# Fitting an antibody to a DUF4250 protein

A tyrosine on a helix near the N-terminus marks this site on the DUF4250 domain-containing protein of Clostridioides difficile. The binder is an antibody Fv. All structures and binding outcomes here are computed, not measured.

Target: MDRYTFDNLPIKEQIQYINNKLLEGNTLTNTCKDIGIGRTTIRNRFKQHGYEFNPTKKLYISIIEVVELESSSKVVRATLAMTIL

Starting design: VH: EVQLQESGPSLVKPSQTLSLTCSVTGDSVTSGMWSWIRKFPGNKLEYMGYINPDGDTRYHPSLKSRISITRDTSKNQYYLQLNSVTTEDTATYYCARGSMEYWGQGTSVTVSS VL: DIVLTQSPATLSVTPGDSVSLSCRASQSVSKYLHWYQQKSHESPRLLIKYATTLMSGIPSRFSGSGSGTDFTLSINSVETEDFGMYFCQQLGKFPGTFGGGTKLEIK

Numbering is sequential along each chain. Binder residues are marked heavy or light; all others are the target's. Each mutant is made from, and compared with, the incumbent, the best design so far.

## Heavy M to S at position 33; light G to R at 92 and G to T at 96

Problem: Is this mutant likely to gain or lose affinity?

Solution: Likely to lose heavily. In the incumbent, heavy M33 rests against D7 and N8, the light G92 backbone hydrogen-bonds to T5, and light G96 grazes Y4. The mutant has no reliable pose to show which edit matters.

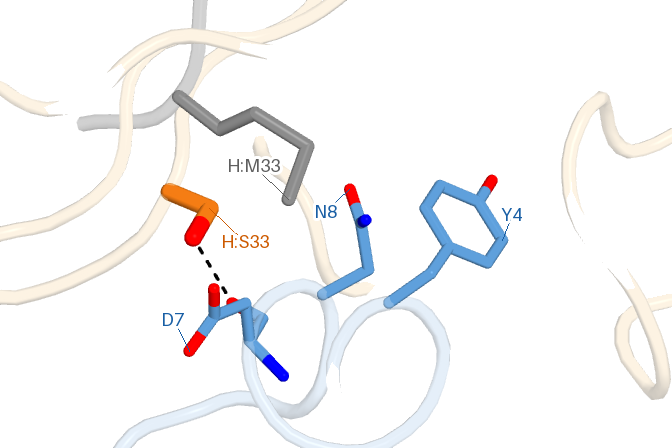
Heavy M to S at position 33 beside Y4, D7 and N8, with the old side chain gray, the new orange and the target blue. These views use one predicted model apiece and draw its polar contacts as dashes; the text follows the consensus of the predictions, so the two can differ.

## Heavy P to S at position 53 and R to Q at 58

Problem: Are these edits likely to hurt the interaction?

Solution: No, they are predicted to help, and both are kept. Heavy Q58 gives up a salt bridge to D2, while heavy S53 brushes R45. Heavy Y50 gains a hydrogen bond to D7 and heavy N52 packs against it, suggesting a better-seated loop.

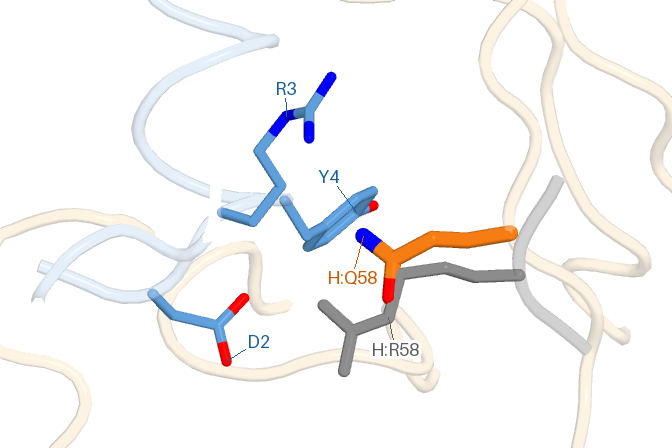
Heavy R to Q at position 58, with D2, R3 and Y4.

## Heavy N to T at position 52

Problem: What affinity change is expected?

Solution: A predicted increase, making this the incumbent. Heavy T52 still packs against D7 but loses the hydrogen bond, so the contacts do not explain the gain.

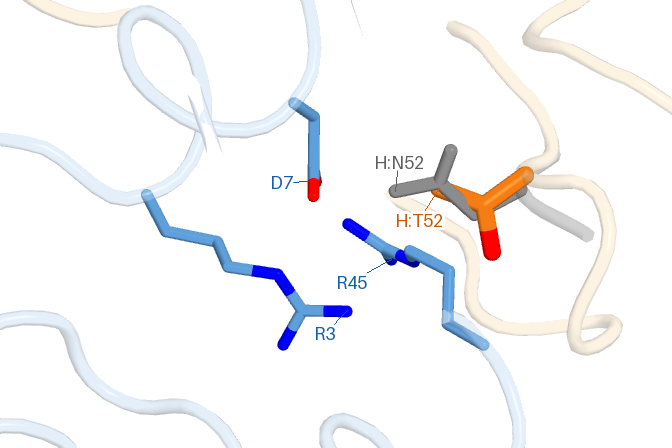
Heavy N to T at position 52, with R3, D7 and R45.

## Light F to L at position 94 and G to E at 96

Problem: Is affinity likely to rise or fall?

Solution: Likely to fall sharply, with no dependable pose. Light F94 normally lies against Y4, which light G96 skims. Removing a ring and adding a charge may spoil that pocket.

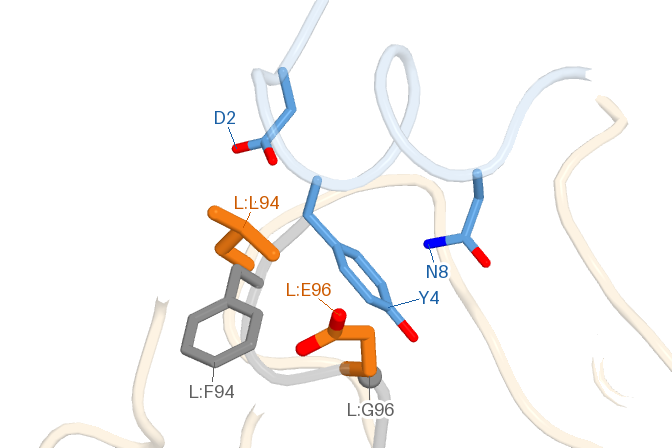
Light F to L at position 94 and G to E at 96, overlaid on the earlier pose with D2, Y4 and N8.

## Heavy S to N at position 31

Problem: Would this edit hurt the interaction?

Solution: No, predicted binding stays about the same, and the incumbent remains. A glancing contact with H49 becomes a hydrogen bond to Q48, which perhaps only replaces one to water.

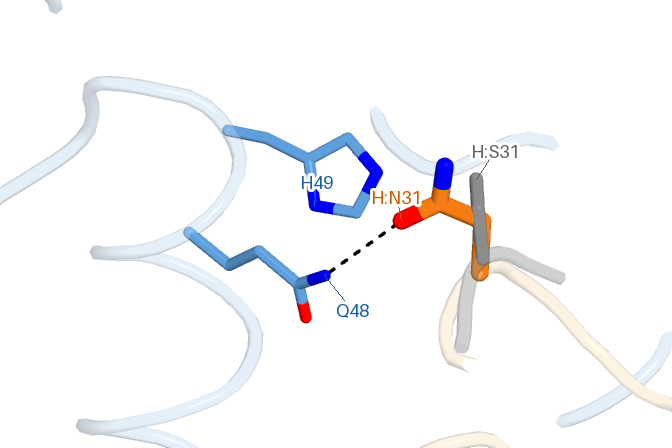
Heavy S to N at position 31, with Q48 and H49.

## Heavy M to I at position 33; light G to S at 92

Problem: How should affinity change?

Solution: A decrease is predicted. Heavy I33 still meets D7 and N8, and light S92 keeps the backbone bond to T5, leaving the loss unexplained.

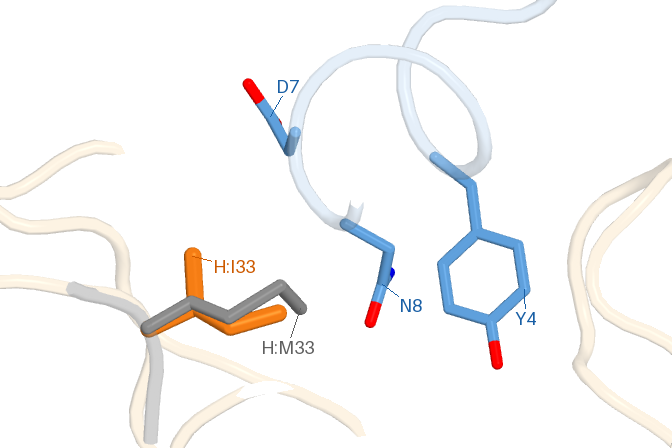
Heavy M to I at position 33, with Y4, D7 and N8.

## Heavy D to I at position 54 and G to S at 98

Problem: Assess whether this mutant gains or loses affinity.

Solution: A large loss is predicted, without a trustworthy pose. Isoleucine cannot replace the salt bridge from heavy D54 to R45, and serine may crowd the spot where heavy G98 grazes N8. Either could be responsible.

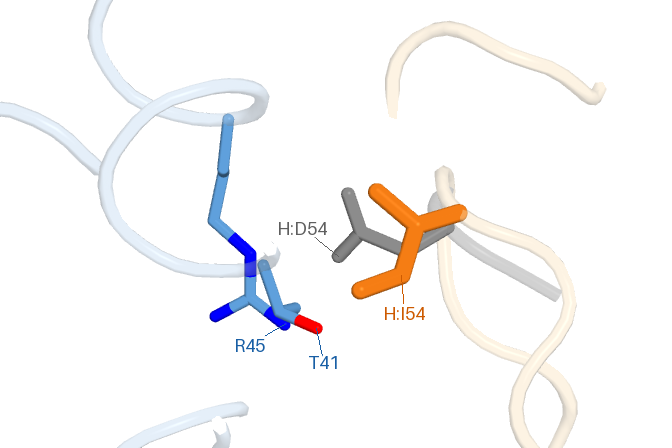
Heavy D to I at position 54, overlaid on the earlier pose with T41 and R45.

## Heavy D to I at position 56; light F to I at 94

Problem: Is the interaction likely to suffer?

Solution: Yes, predicted binding is far weaker, and no convincing pose emerges. The edits remove both the acid pairing with R3 and a ring against Y4, so their effects cannot be separated.

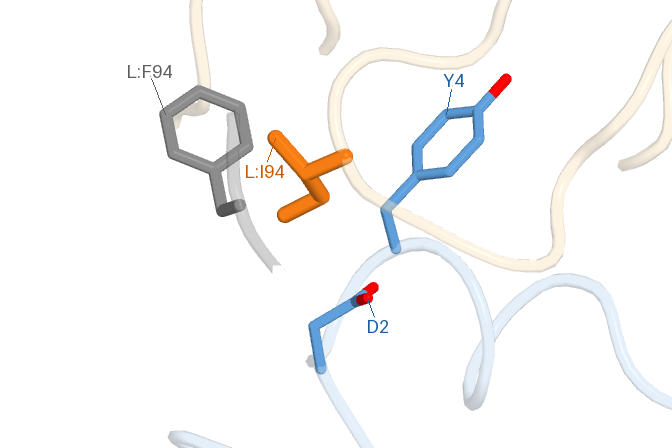
Light F to I at position 94, with D2 and Y4.

## Heavy V to I at position 29 and D to E at 54

Problem: What is the expected effect on affinity?

Solution: A computed increase, and both edits carry forward. Heavy E54 keeps the T41 contact and R45 salt bridge, heavy I29 makes no steady contact, and heavy S31 gains a hydrogen bond to H49. The longer acid may reach more comfortably, or isoleucine may adjust its own loop.

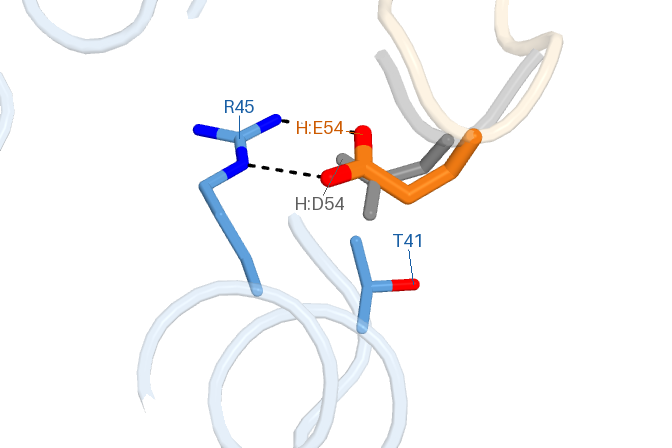
Heavy D to E at position 54, with T41 and R45.

## Heavy T to D at position 52 and E to D at 54

Problem: Is a gain or a loss of affinity likelier?

Solution: A large loss is predicted. Heavy D52 turns faint contacts with R3 and R45 into salt bridges but sits near D7, while heavy D54 loses R45. Repulsion from D7 and competition for R45 plausibly outweigh the new bridges.

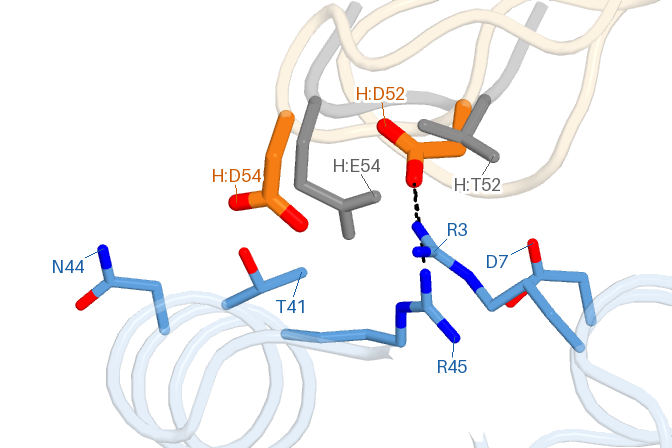
Heavy T to D at position 52 and E to D at 54, with R3, D7, T41 and R45.

## Heavy T to N at position 30; light G to K at 92

Problem: Would these edits harm binding?

Solution: No, modelled binding roughly holds, and the incumbent stays. Heavy N30 keeps a hydrogen bond to Q48, and light K92 one to T5. Both use the binder's backbone, which may explain the tolerance.

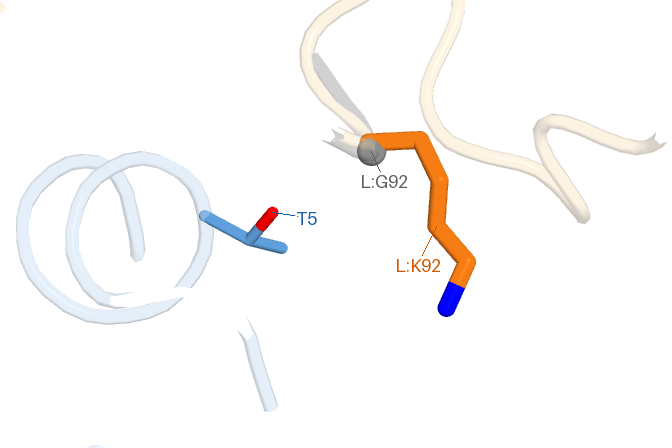
Light G to K at position 92, with T5.

## Heavy T to E at position 30 and E to K at 54

Problem: What should happen to affinity?

Solution: A steep predicted drop, with no reliable pose. Heavy T30 bonds to Q48 through backbone, whereas heavy E54 pairs with R45 by charge. A lysine facing that arginine is therefore the likelier cause, though not isolated.

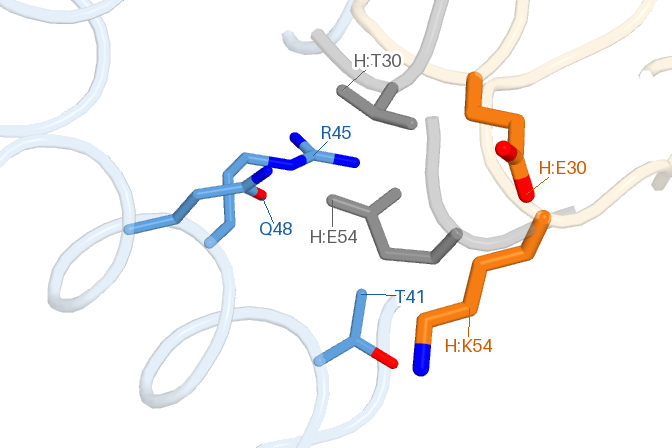
Heavy T to E at position 30 and E to K at 54, with T41, R45 and Q48.

## Heavy D to Y at position 56; light F to Y at 94

Problem: Should this mutant gain or lose affinity?

Solution: It is expected to lose. Heavy Y56 touches R3 without a salt bridge, and light Y94 stays against Y4 but drops a backbone bond to D2. Light Q89 also loses its hydrogen bond to Y4. Packing alone apparently cannot replace these polar links.

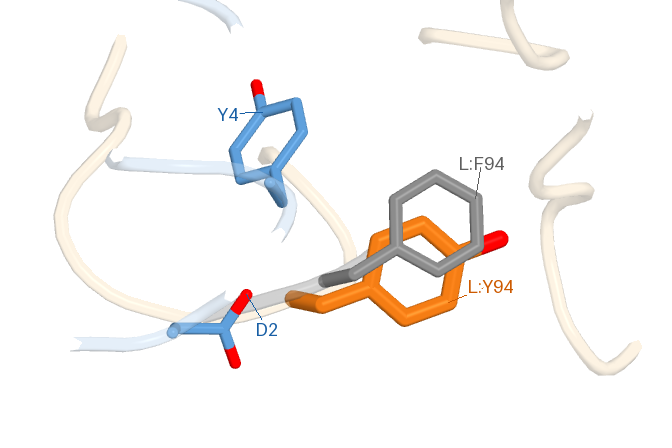
Light F to Y at position 94, with D2 and Y4.

## Heavy G to Q at position 98; light L to K at 91

Problem: Is this pair likely to hurt the interaction?

Solution: Yes, predicted binding suffers badly. Both new side chains hydrogen-bond to N8, but heavy M33 loses Y4 and N8, and heavy S31 loses H49. Crowding, or burying a charge, may cost more than the bonds return.

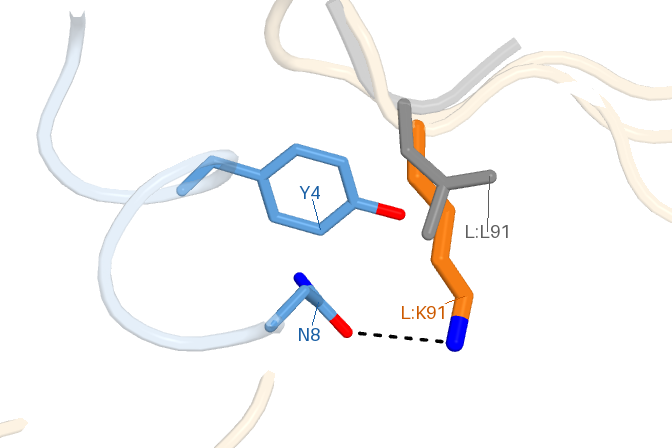
Light L to K at position 91, with Y4 and N8.

## Heavy T to G at position 30, S to N at 31 and W to V at 34

Problem: What affinity change do you expect?

Solution: A predicted increase, giving a new incumbent. The backbone bond at heavy position 30 moves from Q48 to H49. Heavy N31 leaves H49 to bond with the backbone of D7, N8 and L9, and heavy S99 engages N8. Heavy position 34 still makes no steady contact. Since heavy N31 alone was neutral earlier, the surrounding edits may redirect it.

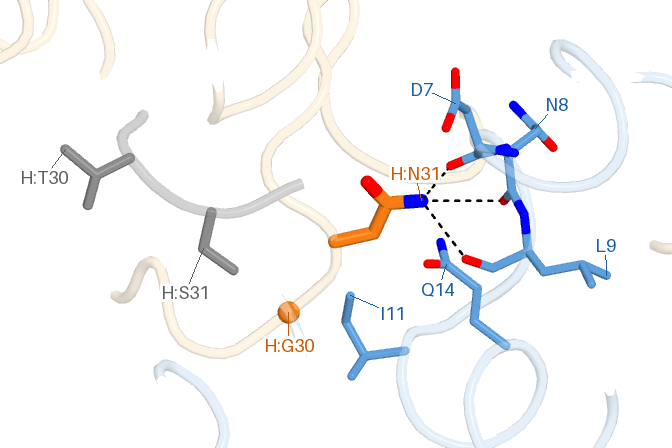
Heavy T to G at position 30 and S to N at 31, with D7, N8 and L9, the old binder overlaid on the new pose.

## Heavy E to W at position 54; light Y to S at 32

Problem: Is affinity likely to go up or down?

Solution: Far down, by prediction. Heavy W54 trades the R45 salt bridge for broad packing from D7 to H49, and light S32 contacts D2 instead of T5. The pose shifts, breaking the R3 salt bridge and heavy N31's bonds to D7 and L9, which the added packing seemingly cannot repay.

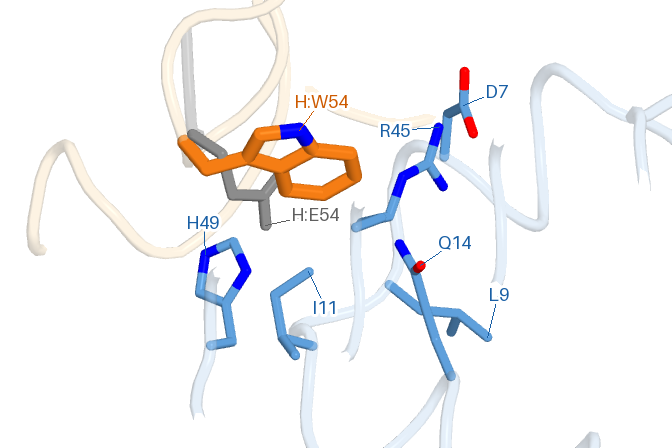
Heavy E to W at position 54, with I11, Q14, R45 and H49, the old binder overlaid on the new pose.

## Heavy Y to L at position 50; light L to Y at 91

Problem: Would these edits weaken the interaction?

Solution: Yes, a large loss is expected. Heavy L50 keeps Y4 but loses D7, having no hydroxyl to offer it. Light Y91 adds packing against T5, yet light Y50 loses its hydrogen bonds to N8, perhaps displaced by the larger neighbour.

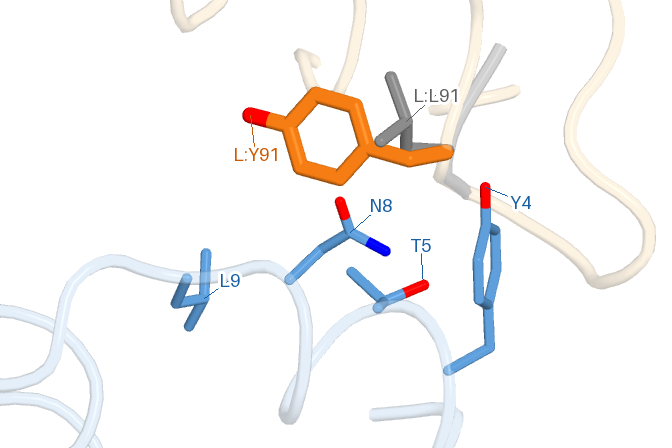
Light L to Y at position 91, with Y4, T5, N8 and L9.

## What this target wants

The best design, predicted to bind far better than the start, carries heavy I29, G30, N31, V34, T52, S53, E54 and Q58, with the light chain unchanged.

Final design: VH: EVQLQESGPSLVKPSQTLSLTCSVTGDSIGNGMVSWIRKFPGNKLEYMGYITSEGDTQYHPSLKSRISITRDTSKNQYYLQLNSVTTEDTATYYCARGSMEYWGQGTSVTVSS VL: DIVLTQSPATLSVTPGDSVSLSCRASQSVSKYLHWYQQKSHESPRLLIKYATTLMSGIPSRFSGSGSGTDFTLSINSVETEDFGMYFCQQLGKFPGTFGGGTKLEIK

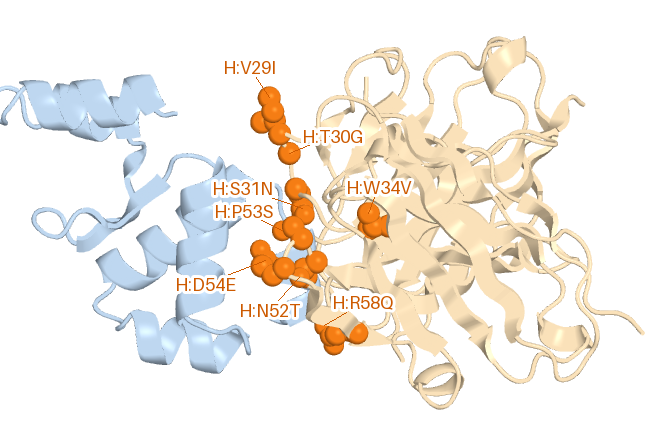
The final complex, with the target pale blue, the binder pale orange and side chains that differ from the start as orange spheres.

The predictions favor an aromatic, largely nonpolar pocket for Y4, built from heavy Y47 and Y50 and light L91 and F94, with light Q89 supplying a hydrogen bond. Light Y32 and the backbone of light L91 and G92 hold T5.

Around D7 and N8 they favor uncharged partners: heavy M33 and T52 for packing, and heavy N31, heavy Y50, heavy S99 and light Y50 for hydrogen bonds. The target's arginines suit acids, with heavy E54 facing R45 and heavy D56 facing R3.

They disfavor removing those acids, adding an acid beside D7, altering the Y4 pocket, or enlarging heavy G98 or light G96. These warnings come from combined edits, so each position's share remains uncertain.